# Fitting an antibody to an acidic and hydrophobic surface

This site on phosphoribosylpyrophosphate synthetase, from candidate-phyla bacteria, mixes acidic side chains with hydrophobic patches across strands, loops and a helix. An antibody Fv must cover the oily surfaces while compensating any polar group it shields from water. All structures here are computed, and every outcome reflects a model's assessment of the interface rather than a measurement.

Target: MSESGAIQHLADEGFTEHFAVRDDALRGLDGGQTFRPDEVVIRSFVRFEGVSDPDDMSIVYAIEGRGGIRGTLVDAFGVYSNPAIAHFVDAIPPPPPTIDPHVDVAGD

Starting antibody: VH: EVQLVQSGAEVKKPGSSVKVSCKASGGFKRALRASWVRQAPGQGLEWMGGINRMFGMLNYAQKFQGRVTITADESTSTAYMELSSLRSEDTAVYYCARPFGPDLYTAESWGQGTLVTVSS VL: NFMLTQPHSVSESPGKTVTISCTRSSGSIDKNSVYWYQQRPGSAPTTVIYRNDERLSGVPDRFSGSIDSSSNSASLTISGLKTEDEADYYCQSYDSSLKGGVFGGGTKLTVL

Backbone model:
Amino acid sequence: MSESGAIQHLADEGFTEHFAVRDDALRGLDGGQTFRPDEVVIRSFVRFEGVSDPDDMSIVYAIEGRGGIRGTLVDAFGVYSNPAIAHFVDAIPPPPPTIDPHVDVAGD
Amino acid sequence: EVQLVQSGAEVKKPGSSVKVSCKASGGFKRALRASWVRQAPGQGLEWMGGINRMFGMLNYAQKFQGRVTITADESTSTAYMELSSLRSEDTAVYYCARPFGPDLYTAESWGQGTLVTVSS
Amino acid sequence: NFMLTQPHSVSESPGKTVTISCTRSSGSIDKNSVYWYQQRPGSAPTTVIYRNDERLSGVPDRFSGSIDSSSNSASLTISGLKTEDEADYYCQSYDSSLKGGVFGGGTKLTVL
């Protein structure tokens, strides 16, 4: 599955917002709402590698913010890389143990 | 900035094992990602391996394959590096580092280092 | 046998400019990003340059990184040298055959 195919698949599942990280917060580019790390949940993600080269890696996160706002966040590691994205993701709390103790790893 | 706090210095006998911990500050973390680097006295930096728990990525430098084990505990935000079958040439300062992204080898920030001395 | 070769030492006077090279022995320097680390005596390393030429937050703009494709090398350039710049400097890049990060041998910078 390609990166664009994964984004479209997630949009078909209701993840239609396009997120970006700015000022240590997640912002919906379409709706304009912002979220702190403790206000979001990562529902799934897909990792893409170029030909075994970390500089060609990208990740598509499926994120749900408070109020049920669903969207995608793309972290691409070439010339468009932004370490602030990894910082934001690092700060997201794990889900409570009694709801979902596993870290979900999306397939393709 | 993420702060990385490592366990204290250790003195070990040849043939034993050492397990160094690296705790990331900042409370809850969904993904643990750590790179491990060592430096023998008077020598350069040497990459040992890395882990990204969120993506299920784990890799070891060939030199250490079979002797090194890198793990992470999500509940404590702590990564570990265990080196077995210690020899005198394993005397070094061991660093953990937080990669810039999901890679296993870069370092945006560094732990303070843990001196491991192997002597009989 | 992939290597990143650095000069063992360089020295220069305060206020001058120094360039530390990092030459890749096999494969193209352009294919994988180069990172630069500073280590003052008795201290843990700190990160200076990421992705070839990006300064980490808080690093003075007198530090710069560059790539020279024709010599298959990266360079760290430090202008307006200060005595506090005296340290060991390491480059790092990825090697796909080793599937890991490789450090250069390190360069001792002395500010005279």
């Amino acid at each position: 599955m390609s990166e664009s195919g994964a984004i479209q698949h997630l949009a078909d599942e209701g993840f239609t917002e396009h997120f970006a990280v700015r000022d240590d917060a997640l912002r919906g580019l379409d709706g304009g709402q912002t979220f702190r790390p403790d206000e979001v949940v990562i529902r799934s993600f897909v990792r893409f590698e170029g030909v075994s080269d970390p500089d060609d890696m990208s990740i598509v996160y499926a994120i749900e913010g408070r109020g049920g706002i669903r969207g995608t966040l793309v972290d691409a590691f070439g010339v468009y890389s932004n370490p602030a994205i990894a910082h934001f993701v690092d700060a997201i709390p794990p889900p409570p143990p009694t709801i979902d103790p596993h870290v979900d790893v999306a397939g393709d | 900035e993420v702060q990385l706090v490592q366990s204290g210095a250790e003195v070990k006998k040849p043939g034993s094992s050492v397990k160094v911990s690296c705790k990331a500050s900042g409370g809850f973390k969904r993904a643990l990602r750590a790179s491990w680097v060592r430096q023998a006295p008077g020598q350069g930096l040497e990459w040992m391996g890395g882990i990204n728990r969120m993506f299920g990525m784990l890799n070891y430098a060939q030199k250490f394959q079979g002797r090194v084990t890198i793990t992470a505990d999500e509940s404590t935000s702590t990564a570990y590096m265990e080196l077995s079958s210690l020899r005198s040439e394993d005397t070094a300062v061991y660093y953990c580092a937080r990669p810039f992204g999901p890679d296993l080898y870069t370092a945006e920030s560094w732990g303070q280092g843990t001196l491991v001395t192997v002597s009989s | 046998n992939f290597m990143l070769t650095q000069p063992h030492s360089v020295s220069e006077s305060p206020g001058k400019t120094v360039t530390i090279s990092c030459t890749r022995s096999s494969g193209s320097i352009d294919k994988n990003s180069v990172y630069w680390y500073q280590q003052r005596p008795g201290s843990a390393p700190t990160t200076v340059i990421y992705r070839n030429d990006e300064r980490l937050s808080g690093v003075p703009d007198r530090f710069s990184g560059s790539i020279d494709s024709s010599s298959n090398s990266a360079s760290l350039t430090i202008s307006g040298l200060k005595t506090e710049d005296e340290a060991d400097y390491y480059c790092q890049s990825y090697d796909s055959s080793l599937k890991g990060g490789v450090f250069g041998g390190g360069t001792k910078l002395t500010v005279l």

Numbering is sequential along each chain. Each mutant is made from and compared with the reference, the best design so far.

## 1. Light-chain R51->F

Is the light-chain R51->F mutant a stronger or weaker binder than the reference? Much weaker, the model predicts.

The arginine forms a salt bridge with target D55 and a hydrogen bond with target S81. Phenylalanine can make neither, which may explain why the mutant has no reliable pose. The starting design remains the reference.

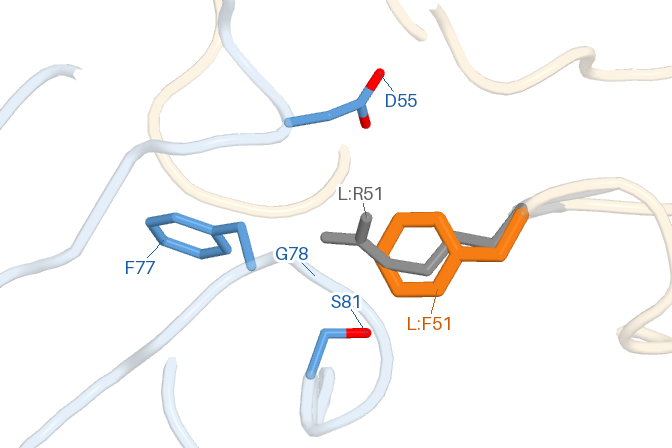
Light-chain R51->F is overlaid on the reference pose, with the old side chain gray, the new one orange, and target D55, F77, G78 and S81 blue. Only one of the repeated predictions is pictured each time, with dashes for its possible hydrogen bonds; some don't hold up in repeat predictions, and the text doesn't count them.

## 2. Heavy-chain G101->L, light-chain S33->A

Is heavy-chain G101->L with light-chain S33->A worth synthesizing for tighter binding? No, predicted binding is far worse.

Heavy-chain G101 grazes target F77, while light-chain S33 hydrogen-bonds to target D55. Leucine may crowd the interface, and alanine lacks the hydroxyl, but the mutant cannot be placed reliably and neither substitution is tested alone. Both are dropped.

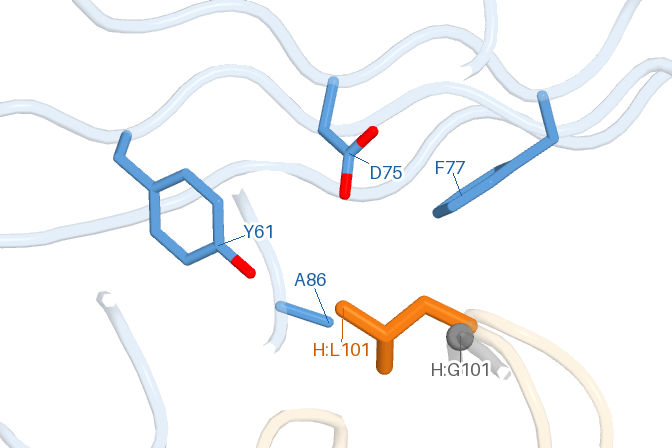
Heavy-chain G101->L is overlaid on the reference pose beside target Y61, D75, F77 and A86.

## 3. Heavy-chain M54->K and F55->L

Would heavy-chain M54->K with F55->L make binding worse or better? Better, by prediction, and this mutant becomes the reference.

Heavy-chain M54 rests against target F45 and V89; lysine keeps the V89 contact and hydrogen-bonds to the backbone of target V89 and I92. Its ammonium group plausibly suits carbonyls exposed at the helix end. Heavy-chain F55 lies against target F45, R47 and I59; leucine fits against F45, I59 and Y61, with a backbone hydrogen bond to R47. Either substitution could supply the gain.

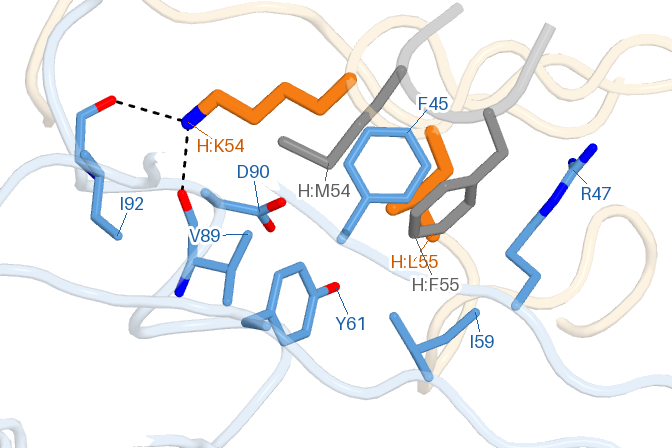
Heavy-chain M54->K and F55->L appear with target F45, R47, I59, Y61, V89 and I92.

## 4. Heavy-chain L55->N and M57->I

Is heavy-chain L55->N with M57->I a gain, a loss or a wash? A predicted loss, so the reference stays.

Asparagine still touches target F45 and I59 but loses leucine's Y61 contact and R47 hydrogen bond. Isoleucine keeps methionine's contact with target R47 but misses F77. Poorer hydrophobic coverage probably outweighs a new salt bridge between light-chain K99 and target E49.

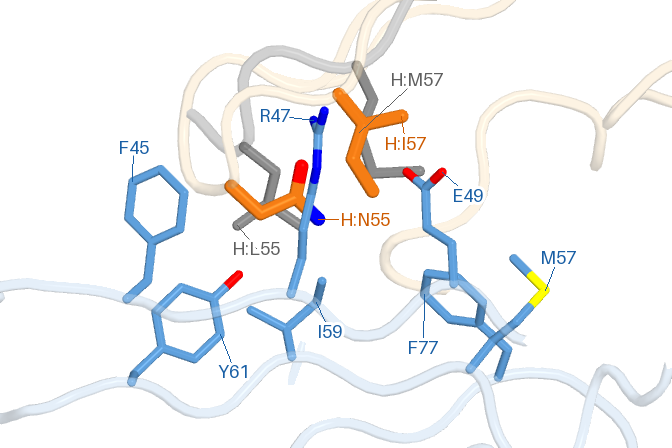
Heavy-chain L55->N and M57->I appear with target F45, R47, I59, Y61 and F77.

## 5. Heavy-chain E108->Y, light-chain Y94->I

True or false: heavy-chain E108->Y with light-chain Y94->I binds less tightly than the reference? True, by a wide predicted margin, and the pair is discarded.

In the reference, heavy-chain E108 hydrogen-bonds to target H87 and light-chain Y94 leans on target P54. Disturbing either could matter, but no trustworthy pose emerges to show which.

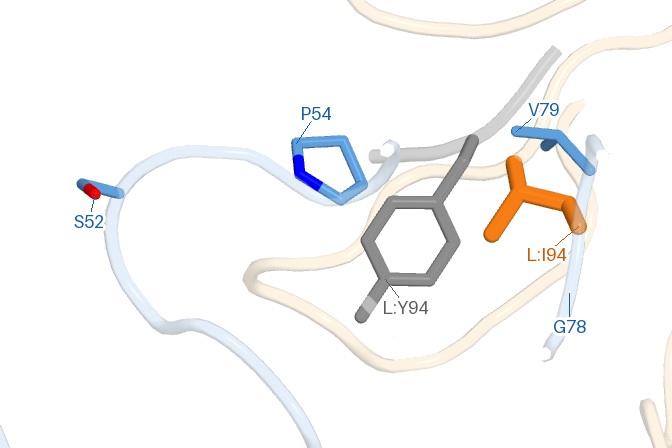
Light-chain Y94->I appears with target S52, P54, G78 and V79.

## 6. Heavy-chain P102->K

Does heavy-chain P102->K give a stronger or weaker binder? A far weaker one is predicted, so proline stays.

Proline nestles against target I59, D75 and F77. Lysine might seem a partner for that aspartate, yet the model finds no convincing arrangement. The position probably needs a compact nonpolar residue, proline's restraint on the loop, or both.

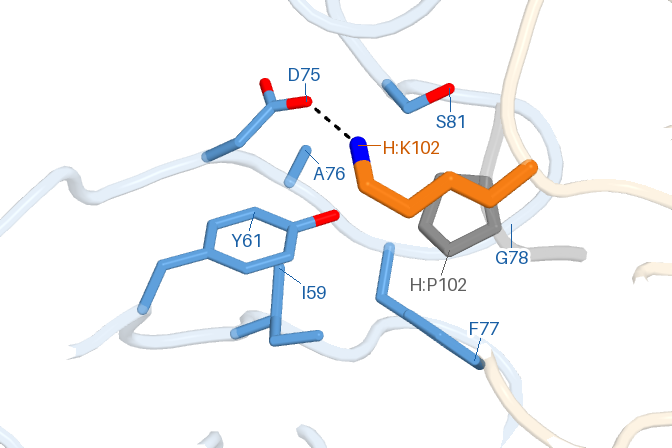
Heavy-chain P102->K appears with target I59, Y61, D75 and F77.

## 7. Heavy-chain M57->I and E108->D

Is heavy-chain M57->I with E108->D worth making for tighter binding? No, it is expected to bind far worse and is set aside.

The methionine touches target R47 and F77, and the glutamate hydrogen-bonds to target H87. Both replacements have less reach and may fall short, although the mutant's pose is too uncertain to confirm this.

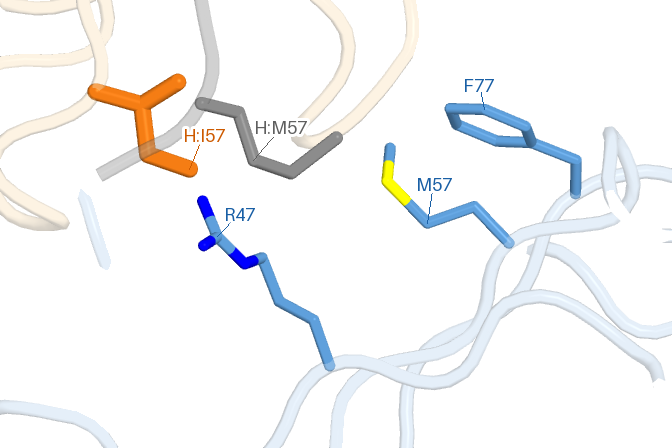
Heavy-chain M57->I appears with the target's R47, M57 and F77.

## 8. Light-chain N32->S

Would light-chain N32->S make binding worse or better? Neither: predicted binding is about equal, and the reference stands.

Asparagine's hydrogen bond to target D53 disappears, and serine only brushes target D55. That bond may be worth little, or a new contact between light-chain S96 and target P54 may compensate.

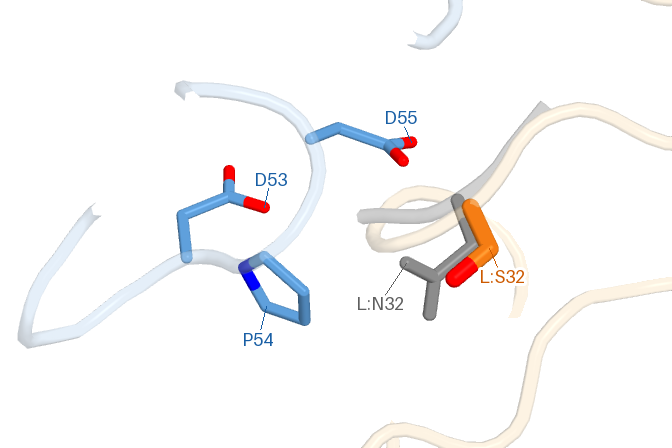
Light-chain N32->S appears with target D53, P54 and D55.

## 9. Light-chain N32->K and Y94->W

Light-chain N32->K with Y94->W: gain, loss or wash? A computed gain, and both enter the reference.

Lysine replaces the hydrogen bond to target D53 with a salt bridge. Tryptophan gives up tyrosine's packing against target P54 and only grazes D55. Positive charge beside this acidic loop is a plausible explanation, though the pairing prevents crediting lysine alone.

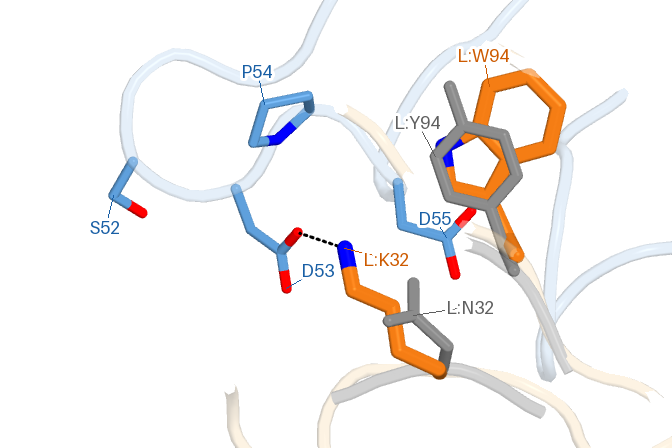
Light-chain N32->K and Y94->W appear with target S52, D53, P54 and D55.

## 10. Heavy-chain K29->F

True or false: heavy-chain K29->F binds less tightly than the reference? False; it is predicted to bind more tightly and is carried forward.

Lysine has no persistent target contact, whereas phenylalanine lies against target D90. Heavy-chain K54 also trades packing on target V89 for a hydrogen bond to its backbone. The ring probably helps by adding contact surface at a previously idle position.

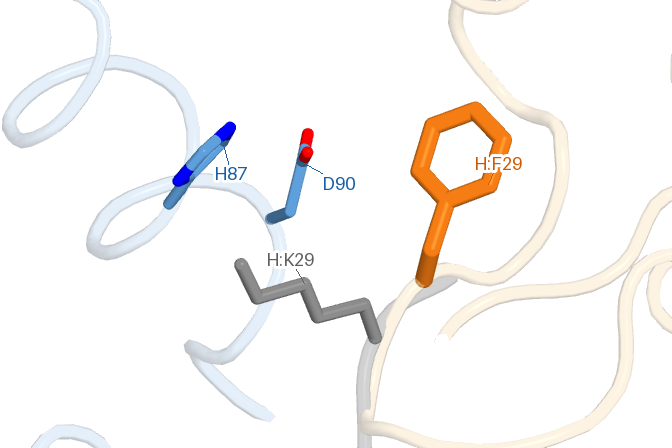
Heavy-chain K29->F appears with target H87 and D90.

## 11. Heavy-chain R98->S, light-chain S96->G

Is heavy-chain R98->S with light-chain S96->G stronger or weaker than the reference? Far weaker in the model, so neither is kept.

Heavy-chain R98 forms a salt bridge with target D90, while its replacement makes no lasting contact. Light-chain position 96 retains its backbone hydrogen bond to target D55. The lost charge is the likelier cause, though glycine's flexibility could contribute.

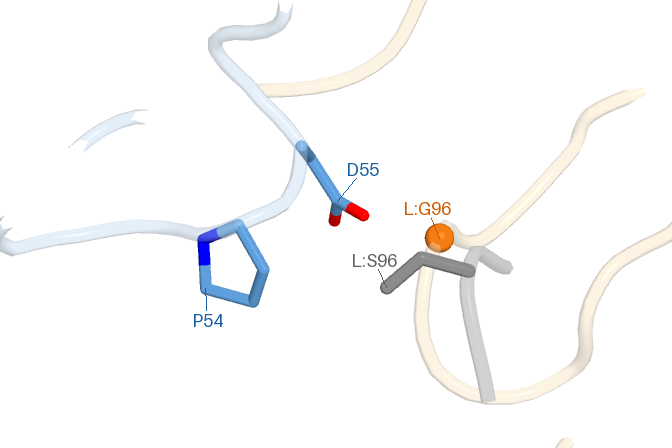
Light-chain S96->G appears with target P54 and D55.

## 12. Heavy-chain R30->A, light-chain W94->K

Does heavy-chain R30->A with light-chain W94->K merit synthesis for tighter binding? No, it is predicted to bind worse, and the reference holds.

The arginine skims target D90 through P94, while alanine grazes only D90. Tryptophan, now resting on target D55 and F77, yields to a lysine that forms a salt bridge with D55 but misses F77. The pose also shifts, so lost aromatic packing is only one possible cause.

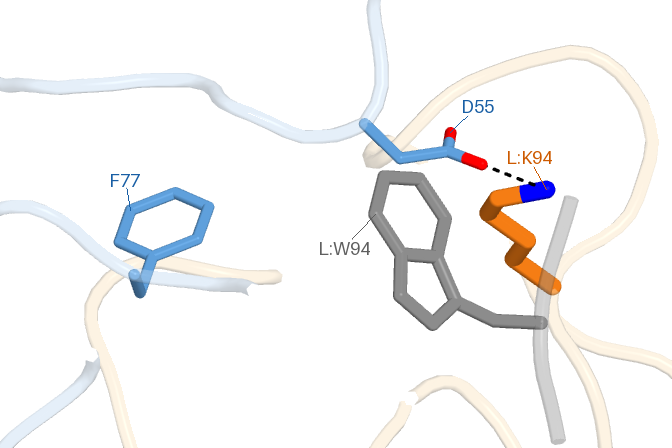
Light-chain W94->K appears with target D55 and F77.

## 13. Light-chain K31->N

Would light-chain K31->N help or hurt binding? Neither, according to the prediction, so the reference is unchanged.

Lysine only brushes target D53, and asparagine makes no sustained contact. This peripheral position seems to contribute little.

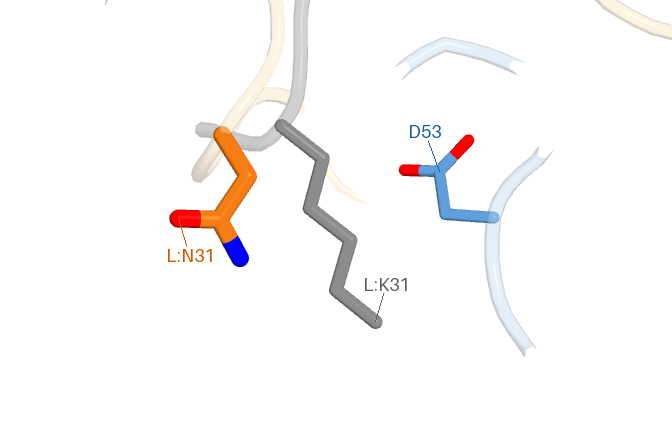
Light-chain K31->N appears with target D53.

## 14. Heavy-chain K54->M and L55->F

Is heavy-chain K54->M with L55->F a gain, a loss or a wash? A large predicted loss, so this reversal of mutant 3 is rejected.

The pose shifts, and methionine touches target F45 and V89 without lysine's hydrogen bonds to the V89 and I92 backbone. Phenylalanine covers target F45, R47, I59 and Y61 but loses the R47 hydrogen bond. Hydrophobic contact apparently cannot replace these polar anchors.

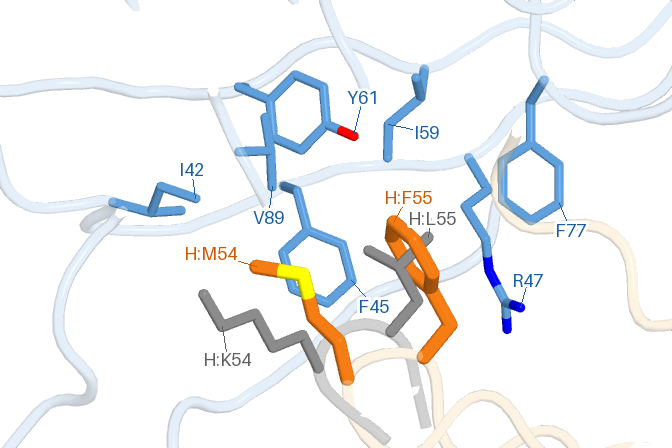
Heavy-chain K54->M and L55->F appear with target F45, R47, I59, Y61 and V89.

## 15. Heavy-chain R33->M, light-chain S33->G

True or false: heavy-chain R33->M with light-chain S33->G binds less tightly than the reference? True; modelled binding is much weaker, and both are dropped.

Methionine touches target A86 and D90 but cannot reproduce arginine's salt bridge to D90. Glycine merely grazes target V79, losing serine's hydrogen bonds to the backbone of target G78 and V79. Either polar loss could explain the decline.

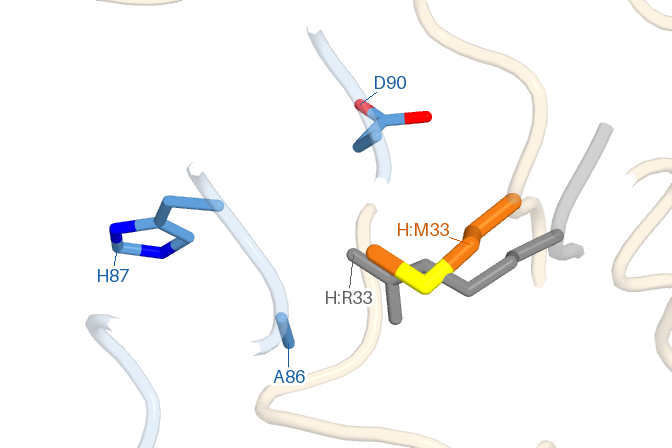
Heavy-chain R33->M appears with target A86, H87 and D90.

## What the target asks of a binder

The best design is mutant 10, predicted to bind far better than the start. It carries heavy-chain K29->F, M54->K and F55->L, plus light-chain N32->K and Y94->W.

Final antibody: VH: EVQLVQSGAEVKKPGSSVKVSCKASGGFFRALRASWVRQAPGQGLEWMGGINRKLGMLNYAQKFQGRVTITADESTSTAYMELSSLRSEDTAVYYCARPFGPDLYTAESWGQGTLVTVSS VL: NFMLTQPHSVSESPGKTVTISCTRSSGSIDKKSVYWYQQRPGSAPTTVIYRNDERLSGVPDRFSGSIDSSSNSASLTISGLKTEDEADYYCQSWDSSLKGGVFGGGTKLTVL

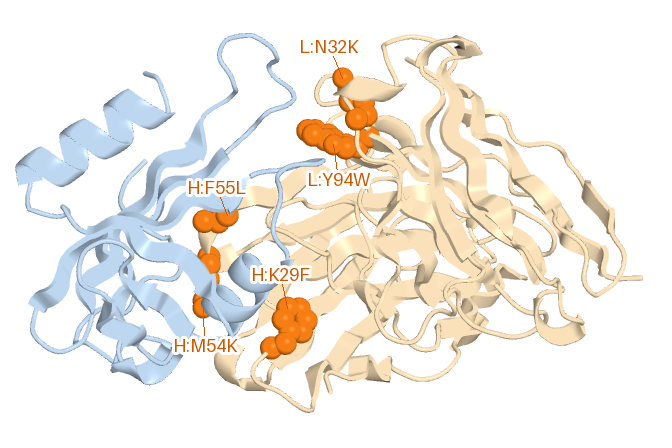
The final complex shows the target in pale blue, the binder in pale orange, and side chains that differ from the start as orange spheres.

Around the target's helix, the predictions favor positive side chains: heavy-chain R33 and R98 at target D90, and heavy-chain K54 at the backbone of target V89 and I92. Heavy-chain F29 adds aromatic packing, and heavy-chain E108 reaches target H87.

Over target F45, I59, Y61 and F77, they favor nonpolar heavy-chain L55, M57 and P102. Along the loops, they favor positive light-chain K32, which pairs with target D55 in the final model, aromatic light-chain W94, and the hydrogen-bond donors light-chain S33 and R51.

They disfavor removing the partners of target D90, putting polar residues on the hydrophobic patch, and exchanging polar anchors for hydrophobic bulk. Support is most direct for heavy-chain F29 and P102 and light-chain R51; the other preferences rest on paired substitutions.